Engineer: The target is a bacterial conserved domain protein: MLLKDNQELQLIKNSIIEGMLDYIVNDDNPAYTKADVEEFDRILEEHLLALSKTENKNSAMKCVKMTVIKLNQLNQKAGEELIETDQREGICEYIIKAGVLLGFNNENEDITEEWREW

The starting minibinder is: QTMKEEMKEMLEDLIERVEESDNEMKEEVLDLLYDIEDLLEGDEDEFDDLMFILEFIEDYLDRNQ

Predicted starting complex, target first:
């Protein structure tokens, strides 16, 4: 099974993106742009590709760490307003579920908490 | 030269590159690179997938110079 084709993962990511785009459309002076949302989408899609190439938990967690670092930087560029509570919960669900589907972690493991700045 | 040695050379190059950079995530990326270095020093044959991770880090650095 290809992670990128997993319907649940795509629903999670698209729900986050939909909220970000809705914010941009409805805010008079949004803190981030559509280009930032496109980069967010790319970061999460690249995560699935990278994770699918890993063969053990140690390597998988390095992929998780790199994805979190990329998100830290993107959020900093957006003045810390790209990833708020709803986005954080969705992103964590996405990353954790991807690892569960590949058998690297359990759903109760917060594999992002150590490195995330959001 | 073995694949493991090639990965160590790439890793050392990336570490030097990050150390010389003004990247805002410098400390975090260095920490990740050192984590990978520890994995390469292990006795396991499970390091083959680490090249993909190094390539992703390299791509990140190329985009965020």
């Amino acid at each position: 099974m290809l992670l990128k084709d997993n319907q649940e993962l795509q629903l999670i990511k698209n729900s986050i993106i939909e909220g970000m785009l809705d914010y941009i459309v409805n805010d008079d002076n949004p803190a981030y742009t559509k280009a930032d949302v496109e980069e967010f989408d790319r970061i999460l899609e690249e995560h699935l590709l990278a994770l699918s190439k890993t063969e053990n938990k140690n390597s998988a967690m390095k992929c998780v760490k790199m994805t979190v670092i990329k998100l830290n930087q993107l959020n900093q560029k957006a003045g810390e307003e790209l990833i708020e509570t709803d986005q954080r919960e969705g992103i964590c669900e996405y990353i954790i579920k991807a690892g569960v589907l590949l058998g690297f972690n359990n759903e109760n493991e917060d594999i992002t908490e150590e490195w995330r700045e959001w | 030269q073995t694949m493991k040695e090639e990965m160590k050379e790439m890793l050392e190059d990336l570490i030097e590159r990050v150390e010389e950079s003004d990247n805002e995530m410098k400390e975090e990326v260095l920490d990740l690179l050192y984590d990978i270095e520890d994995l390469l020093e292990g006795d396991e044959d499970e390091f083959d997938d680490l090249m993909f991770i190094l390539e992703f880090i390299e791509d990140y650095l190329d985009r965020n110079q």

Analyst: All structures and outcomes here come from computation, with no laboratory measurement behind them.

Engineer: The first candidate has E28->A and E46->I. Binder E28 lies against target I69, near the like-charged E117, and binder E46 makes a backbone hydrogen bond with target N56. What happens?

Analyst: The calculation strongly disfavors it and finds no reliable binding mode. Isoleucine may suit the polar N56 loop poorly, but either replacement could be responsible.

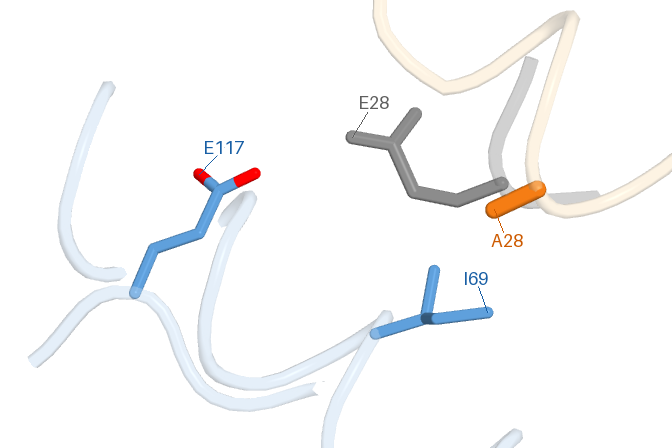
E28->A near target I69 and E117, with the old side chain gray, the new one orange and target residues blue. Here and below, any dashes link polar atoms that lie close in one sampled model; the text follows the consensus of the predictions, so the two can differ.

Engineer: What about F52->R, I53->V and F56->N? In the binder's third helix, these touch target K53, the S59/K62/C63 patch and A50, respectively.

Analyst: They are heavily disfavored, with no dependable placement. Shrinking or polarizing three hydrophobic residues together probably strips away too much packing.

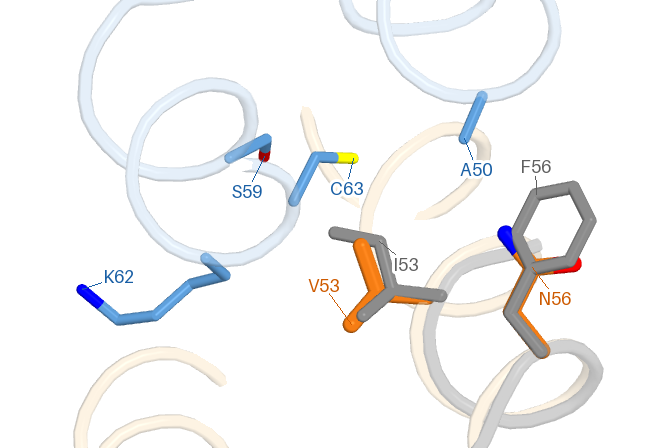
I53->V and F56->N overlaid on the reference pose, with target A50, S59, K62 and C63.

Engineer: Next come I53->V, I57->T and Y60->F. Beyond I53's patch, binder I57 touches target M66, while Y60 covers M66, K70 and Q73 and hydrogen-bonds to Q73.

Analyst: The calculation goes strongly against this, leaving the complex uncertain. Smaller side chains may underfill the surface around target C63 and M66, though no single replacement can be blamed.

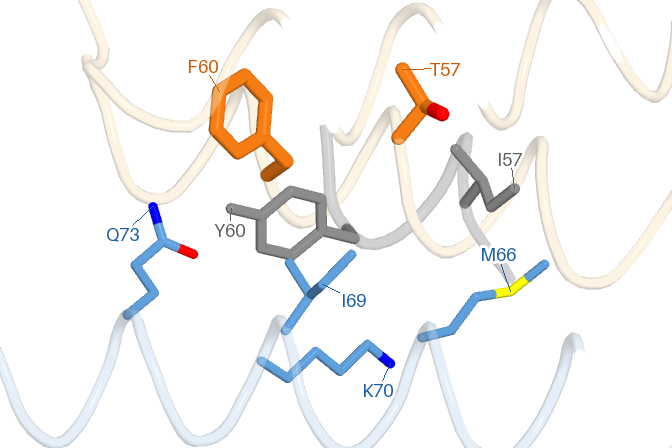
Y60->F and I57->T with target M66, I69, K70 and Q73.

Engineer: And D49->E with F52->I? Binder D49 touches target T54 and hydrogen-bonds to S59 and the E55 backbone; F52 rests on K53.

Analyst: The pair is strongly disfavored. E49 keeps those bonds and I52 still reaches target K53, but the longer acid sits near target E55, and binder E46 loses its bond to N56. Repulsion and a disturbed fit may contribute.

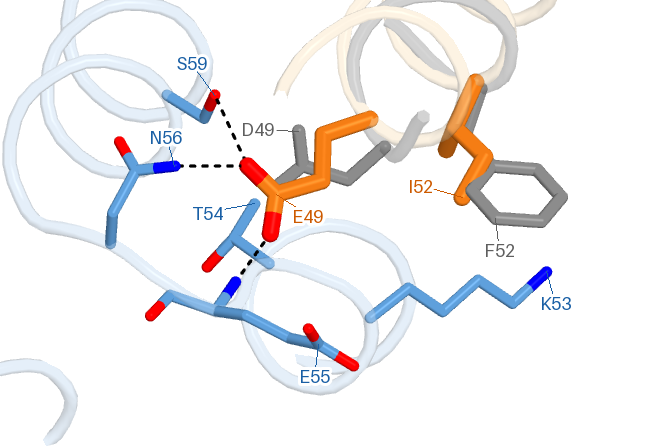
D49->E and F52->I with target K53, T54, E55, N56 and S59.

Engineer: Consider D13->E and E46->D. Binder D13 has no consistent target contact, and E46 has its backbone bond with target N56.

Analyst: The calculation is indifferent, so the reference stays. E13 remains out of contact and D46 only grazes target N56, suggesting that this bond is dispensable.

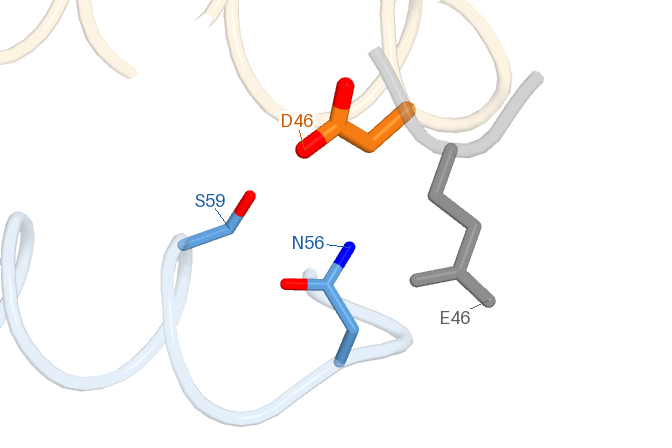
E46->D with target N56 and S59.

Engineer: How about I36->Q, E46->H and Y60->L? These binder positions meet target K62, N56 and the M66/K70/Q73 surface, respectively.

Analyst: That candidate is sharply disfavored and has no credible pose. Losing the broad aromatic ring at 60 is one possible cause among three.

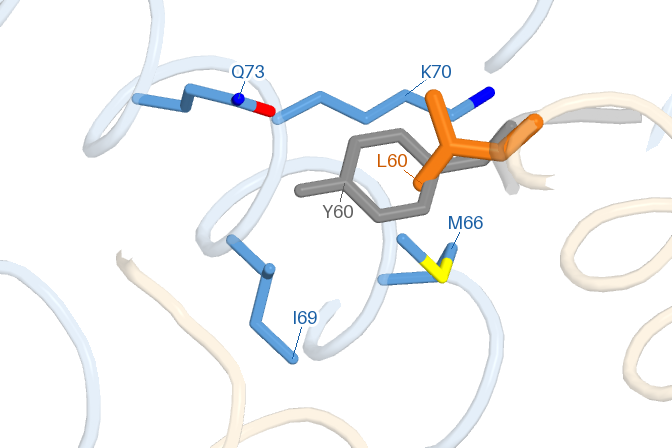
Y60->L overlaid on the reference pose, with target M66, I69, K70 and Q73.

Engineer: Take L32->Y and F56->L. Binder L32, in the second helix, nestles among target K62, K65, M66 and I69; F56 touches A50.

Analyst: These are disfavored by a wide margin, without a trustworthy pose. Tyrosine may crowd the space leucine fills, although the effect of F56->L cannot be separated.

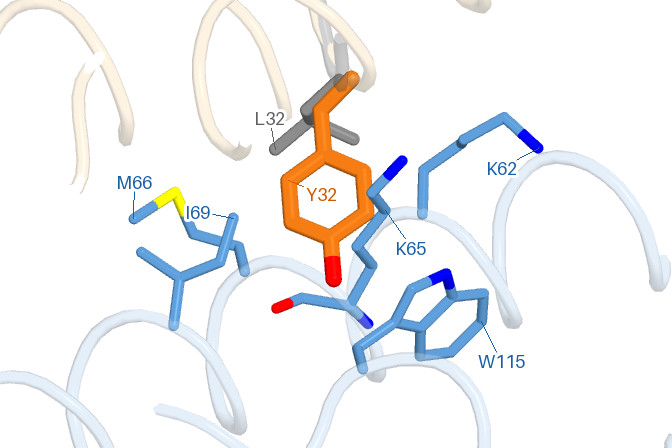
L32->Y overlaid on the reference pose, with target K62, K65, M66 and I69.

Engineer: What of E46->L with Y60->L, at the binder residues bonded to target N56 and Q73?

Analyst: The calculation strongly disfavors them and cannot place the binder reliably. Both candidates with L60 fare badly, but both also remove the acid at 46, so either loss could matter.

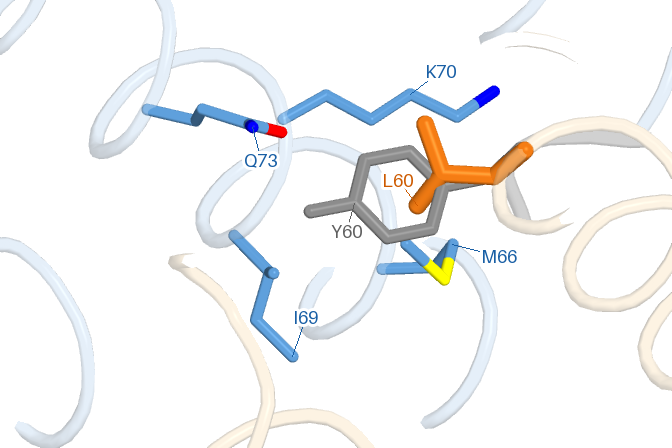
Y60->L superimposed on the reference pose beside target M66, K70 and Q73.

Engineer: Now V29->T and D45->E. Binder V29 brushes target I69, and D45 makes no lasting contact.

Analyst: This is favored and becomes the reference. T29 and E45 only skim target I69 and N56. Elsewhere, binder D35 gains a salt bridge to target K62, and binder E46 and D49 swap hydrogen-bond partners around the N56 loop. Any benefit seems indirect.

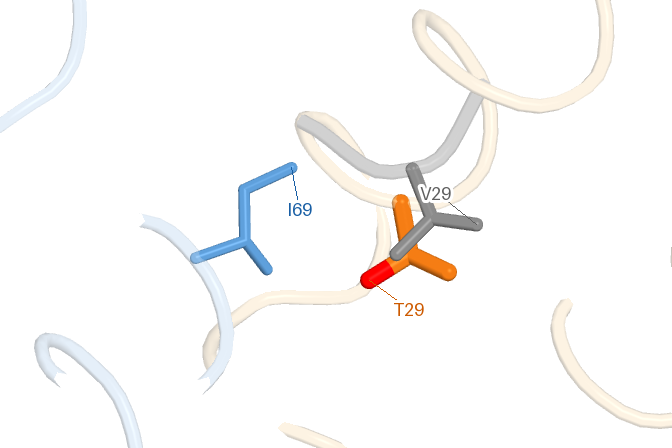
V29->T beside target I69.

Engineer: Then M25->D and I53->N? Binder M25, in a loop, touches target I69, N72, Q73 and E117; I53 sits on S59 and C63.

Analyst: A large setback in the calculation, with no convincing complex. Aspartate could repel target E117, and asparagine puts a polar group where hydrophobic packing seems useful.

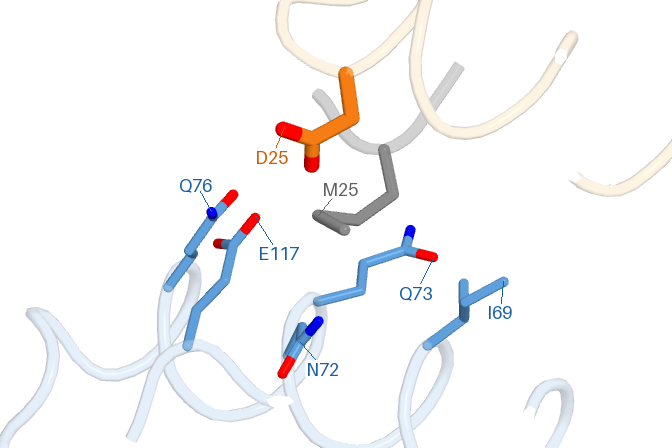
M25->D overlaid on the reference pose, with target I69, N72, Q73 and E117.

Engineer: Suppose M25->Q comes with E28->G. M25 has those same contacts, and binder E28 still lies on target I69 near E117.

Analyst: The calculation favors the pair, and both carry forward. Q25 keeps its packing on target I69, N72 and Q73 and hydrogen-bonds to N72, Q76 and E117. G28 makes little contact but removes an acid near E117. A neutral amide plausibly suits this polar patch, though either replacement may help.

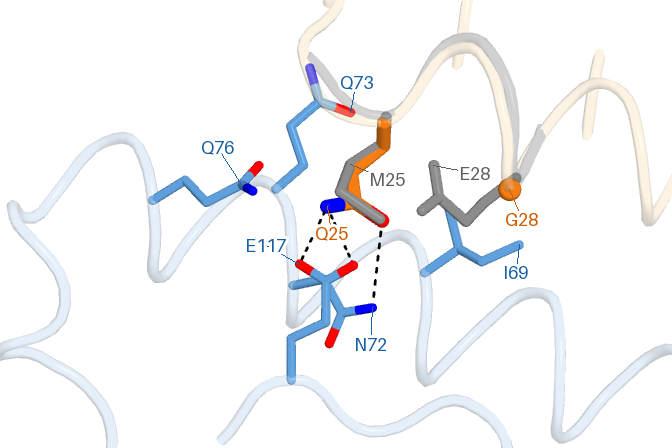
M25->Q and E28->G with target I69, N72, Q73, Q76 and E117.

Engineer: What about L39->D and Y60->F? Binder L39 leans on target N58 and K62; Y60 touches K70 and hydrogen-bonds to Q73.

Analyst: They come out about level, leaving the reference unchanged. D39 hydrogen-bonds to target N58 and forms a salt bridge with K62, while binder D35 loses its own bridge to K62. F60 gives up the hydrogen bond but adds packing on target M66 and I69. These trades may cancel.

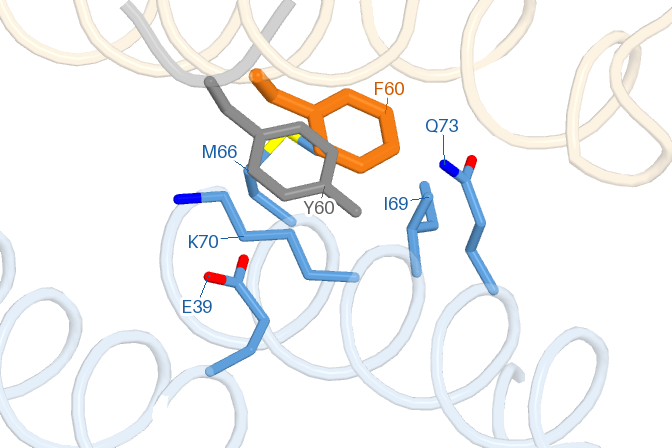
Y60->F with target M66, I69, K70 and Q73.

Engineer: Next are F52->T and F56->M. Binder F52 touches target K53, and F56 now touches L49, A50 and M66.

Analyst: These are favored, giving a new reference. T52 meets target A50 and K53; M56 fits against A50, C63 and M66, with a backbone hydrogen bond to K70. Binder D59 also gains a salt bridge to target R42. Slimmer side chains may let the helix settle better.

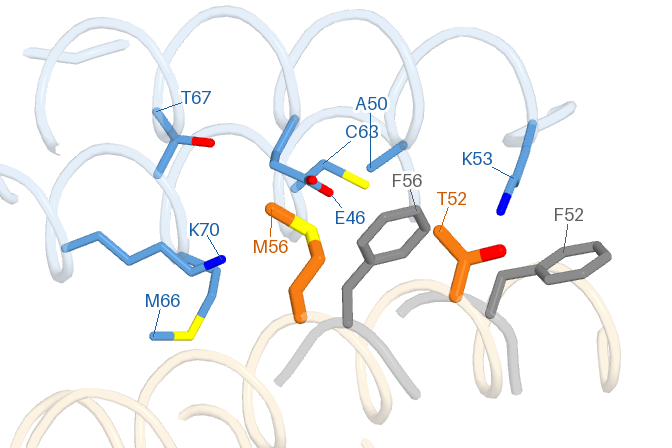
F56->M and F52->T with target A50, K53, C63, M66 and K70.

Engineer: And M56->Y with N64->Y? M56 holds the contacts just described, while binder N64 grazes target Q73.

Analyst: The calculation heavily disfavors this. The binder shifts, Y56 touches only target K70, Y64 has no stable partner, and binder D59 loses its salt bridges. Tyrosine may fit poorly at 56, although phenylalanine was accommodated, so ring size alone is an incomplete explanation.

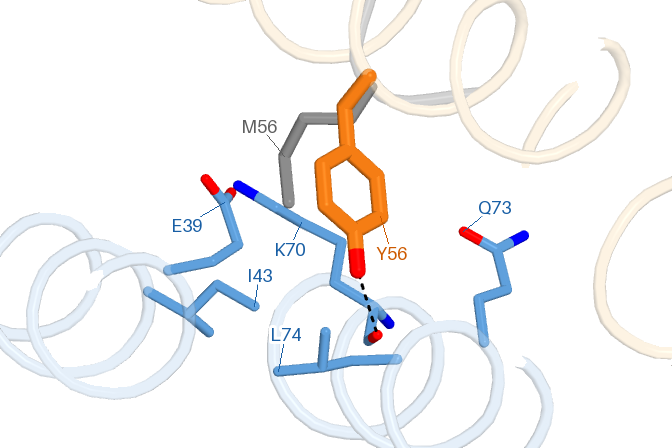
M56->Y with the old binder overlaid on the new pose, near target E39, I43, K70, Q73 and L74.

Engineer: Consider D49->V and T52->F. Binder D49 hydrogen-bonds to target E55, N56 and S59; T52 touches A50 and K53.

Analyst: They are strongly disfavored, and no reliable pose emerges. Earlier references tolerate F52, so suspicion falls on valine, whose side chain cannot hydrogen-bond.

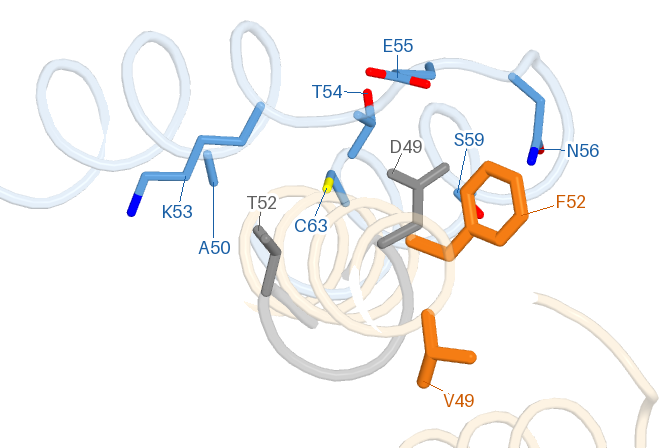
D49->V and T52->F overlaid on the reference pose, with target A50, K53, E55, N56 and S59.

Engineer: How do Q25->L and R63->H fare? Binder Q25 bonds to target N72, Q76 and E117; R63 forms a salt bridge with target E39 and lies against R42.

Analyst: Far less well in the calculation. Both keep their packing, but the hydrogen bonds and salt bridge vanish. Those polar links probably matter, in unknown shares.

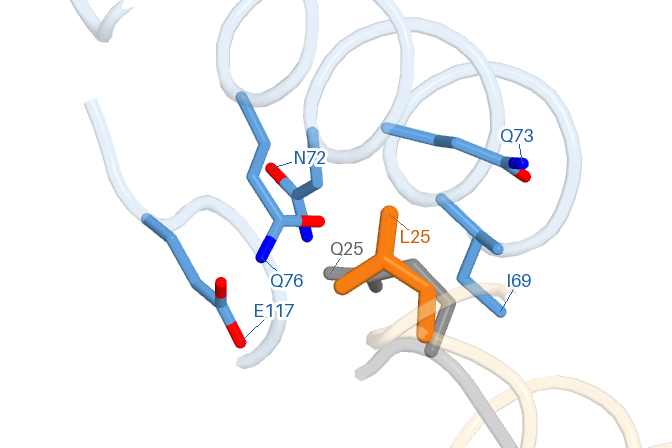
Q25->L with target I69, N72, Q73, Q76 and E117.

Engineer: What about N23->I, L39->D and Y60->F? Binder N23 brushes target Q73, L39 touches K62, and Y60 covers M66, I69, K70 and Q73, bonding to Q73.

Analyst: This candidate is favored and becomes the reference. I23 rests on target Q73, which gains backbone hydrogen bonds with binder E24 and Q25. D39 pairs with target K62, and F60 keeps the ring's packing. The latter two replacements were neutral together earlier, which points toward I23, but the background has changed too.

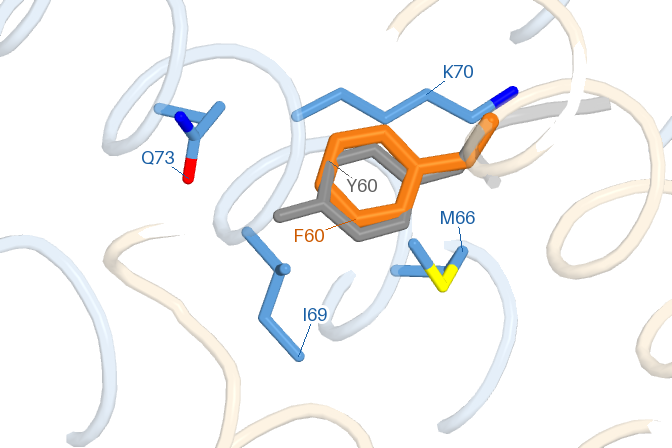
Y60->F against target M66, I69, K70 and Q73.

Engineer: Which design is best overall?

Analyst: That one, which the calculation favors far above the start, with a confidently predicted interface: QTMKEEMKEMLEDLIERVEESDIEQKEGTLDLLYDIEDDLEGDEEEFDDLMTILEMIEDFLDRNQ

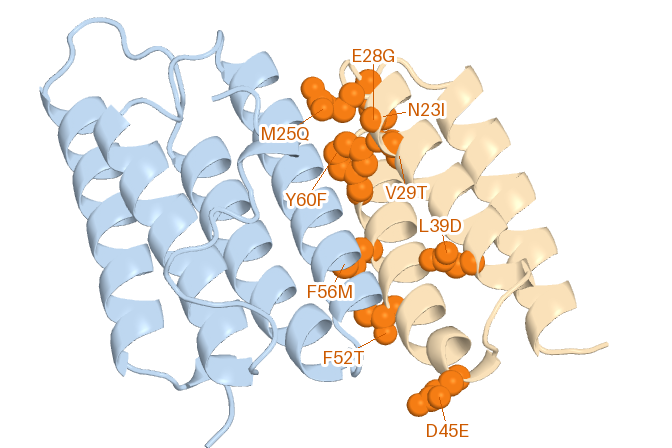
The final complex, with the target pale blue, the binder pale orange and side chains that differ from the start as orange spheres.

Engineer: What does this target want from a binder?

Analyst: The predictions favor a hydrophobic center around target C63, M66 and I69, supplied by binder L32, I53, M56, I57 and an aromatic ring at 60, with small T52 alongside.

Around it they favor matched polar partners: binder Q25 for target N72, Q76 and E117, the loop backbone beside I23 for target Q73, and short, acidic D49 for the target's T54 to S59 stretch. Binder D35, D39, D59 and R63 complement target K65, K62, R42 and E39, respectively.

They argue against shrinking or polarizing several central residues, tyrosine at 32 or 56, leucine at 60, losing the acid at 46, and replacing Q25 or D49 with hydrophobic residues. Every candidate combines replacements, so each single-position preference remains an inference.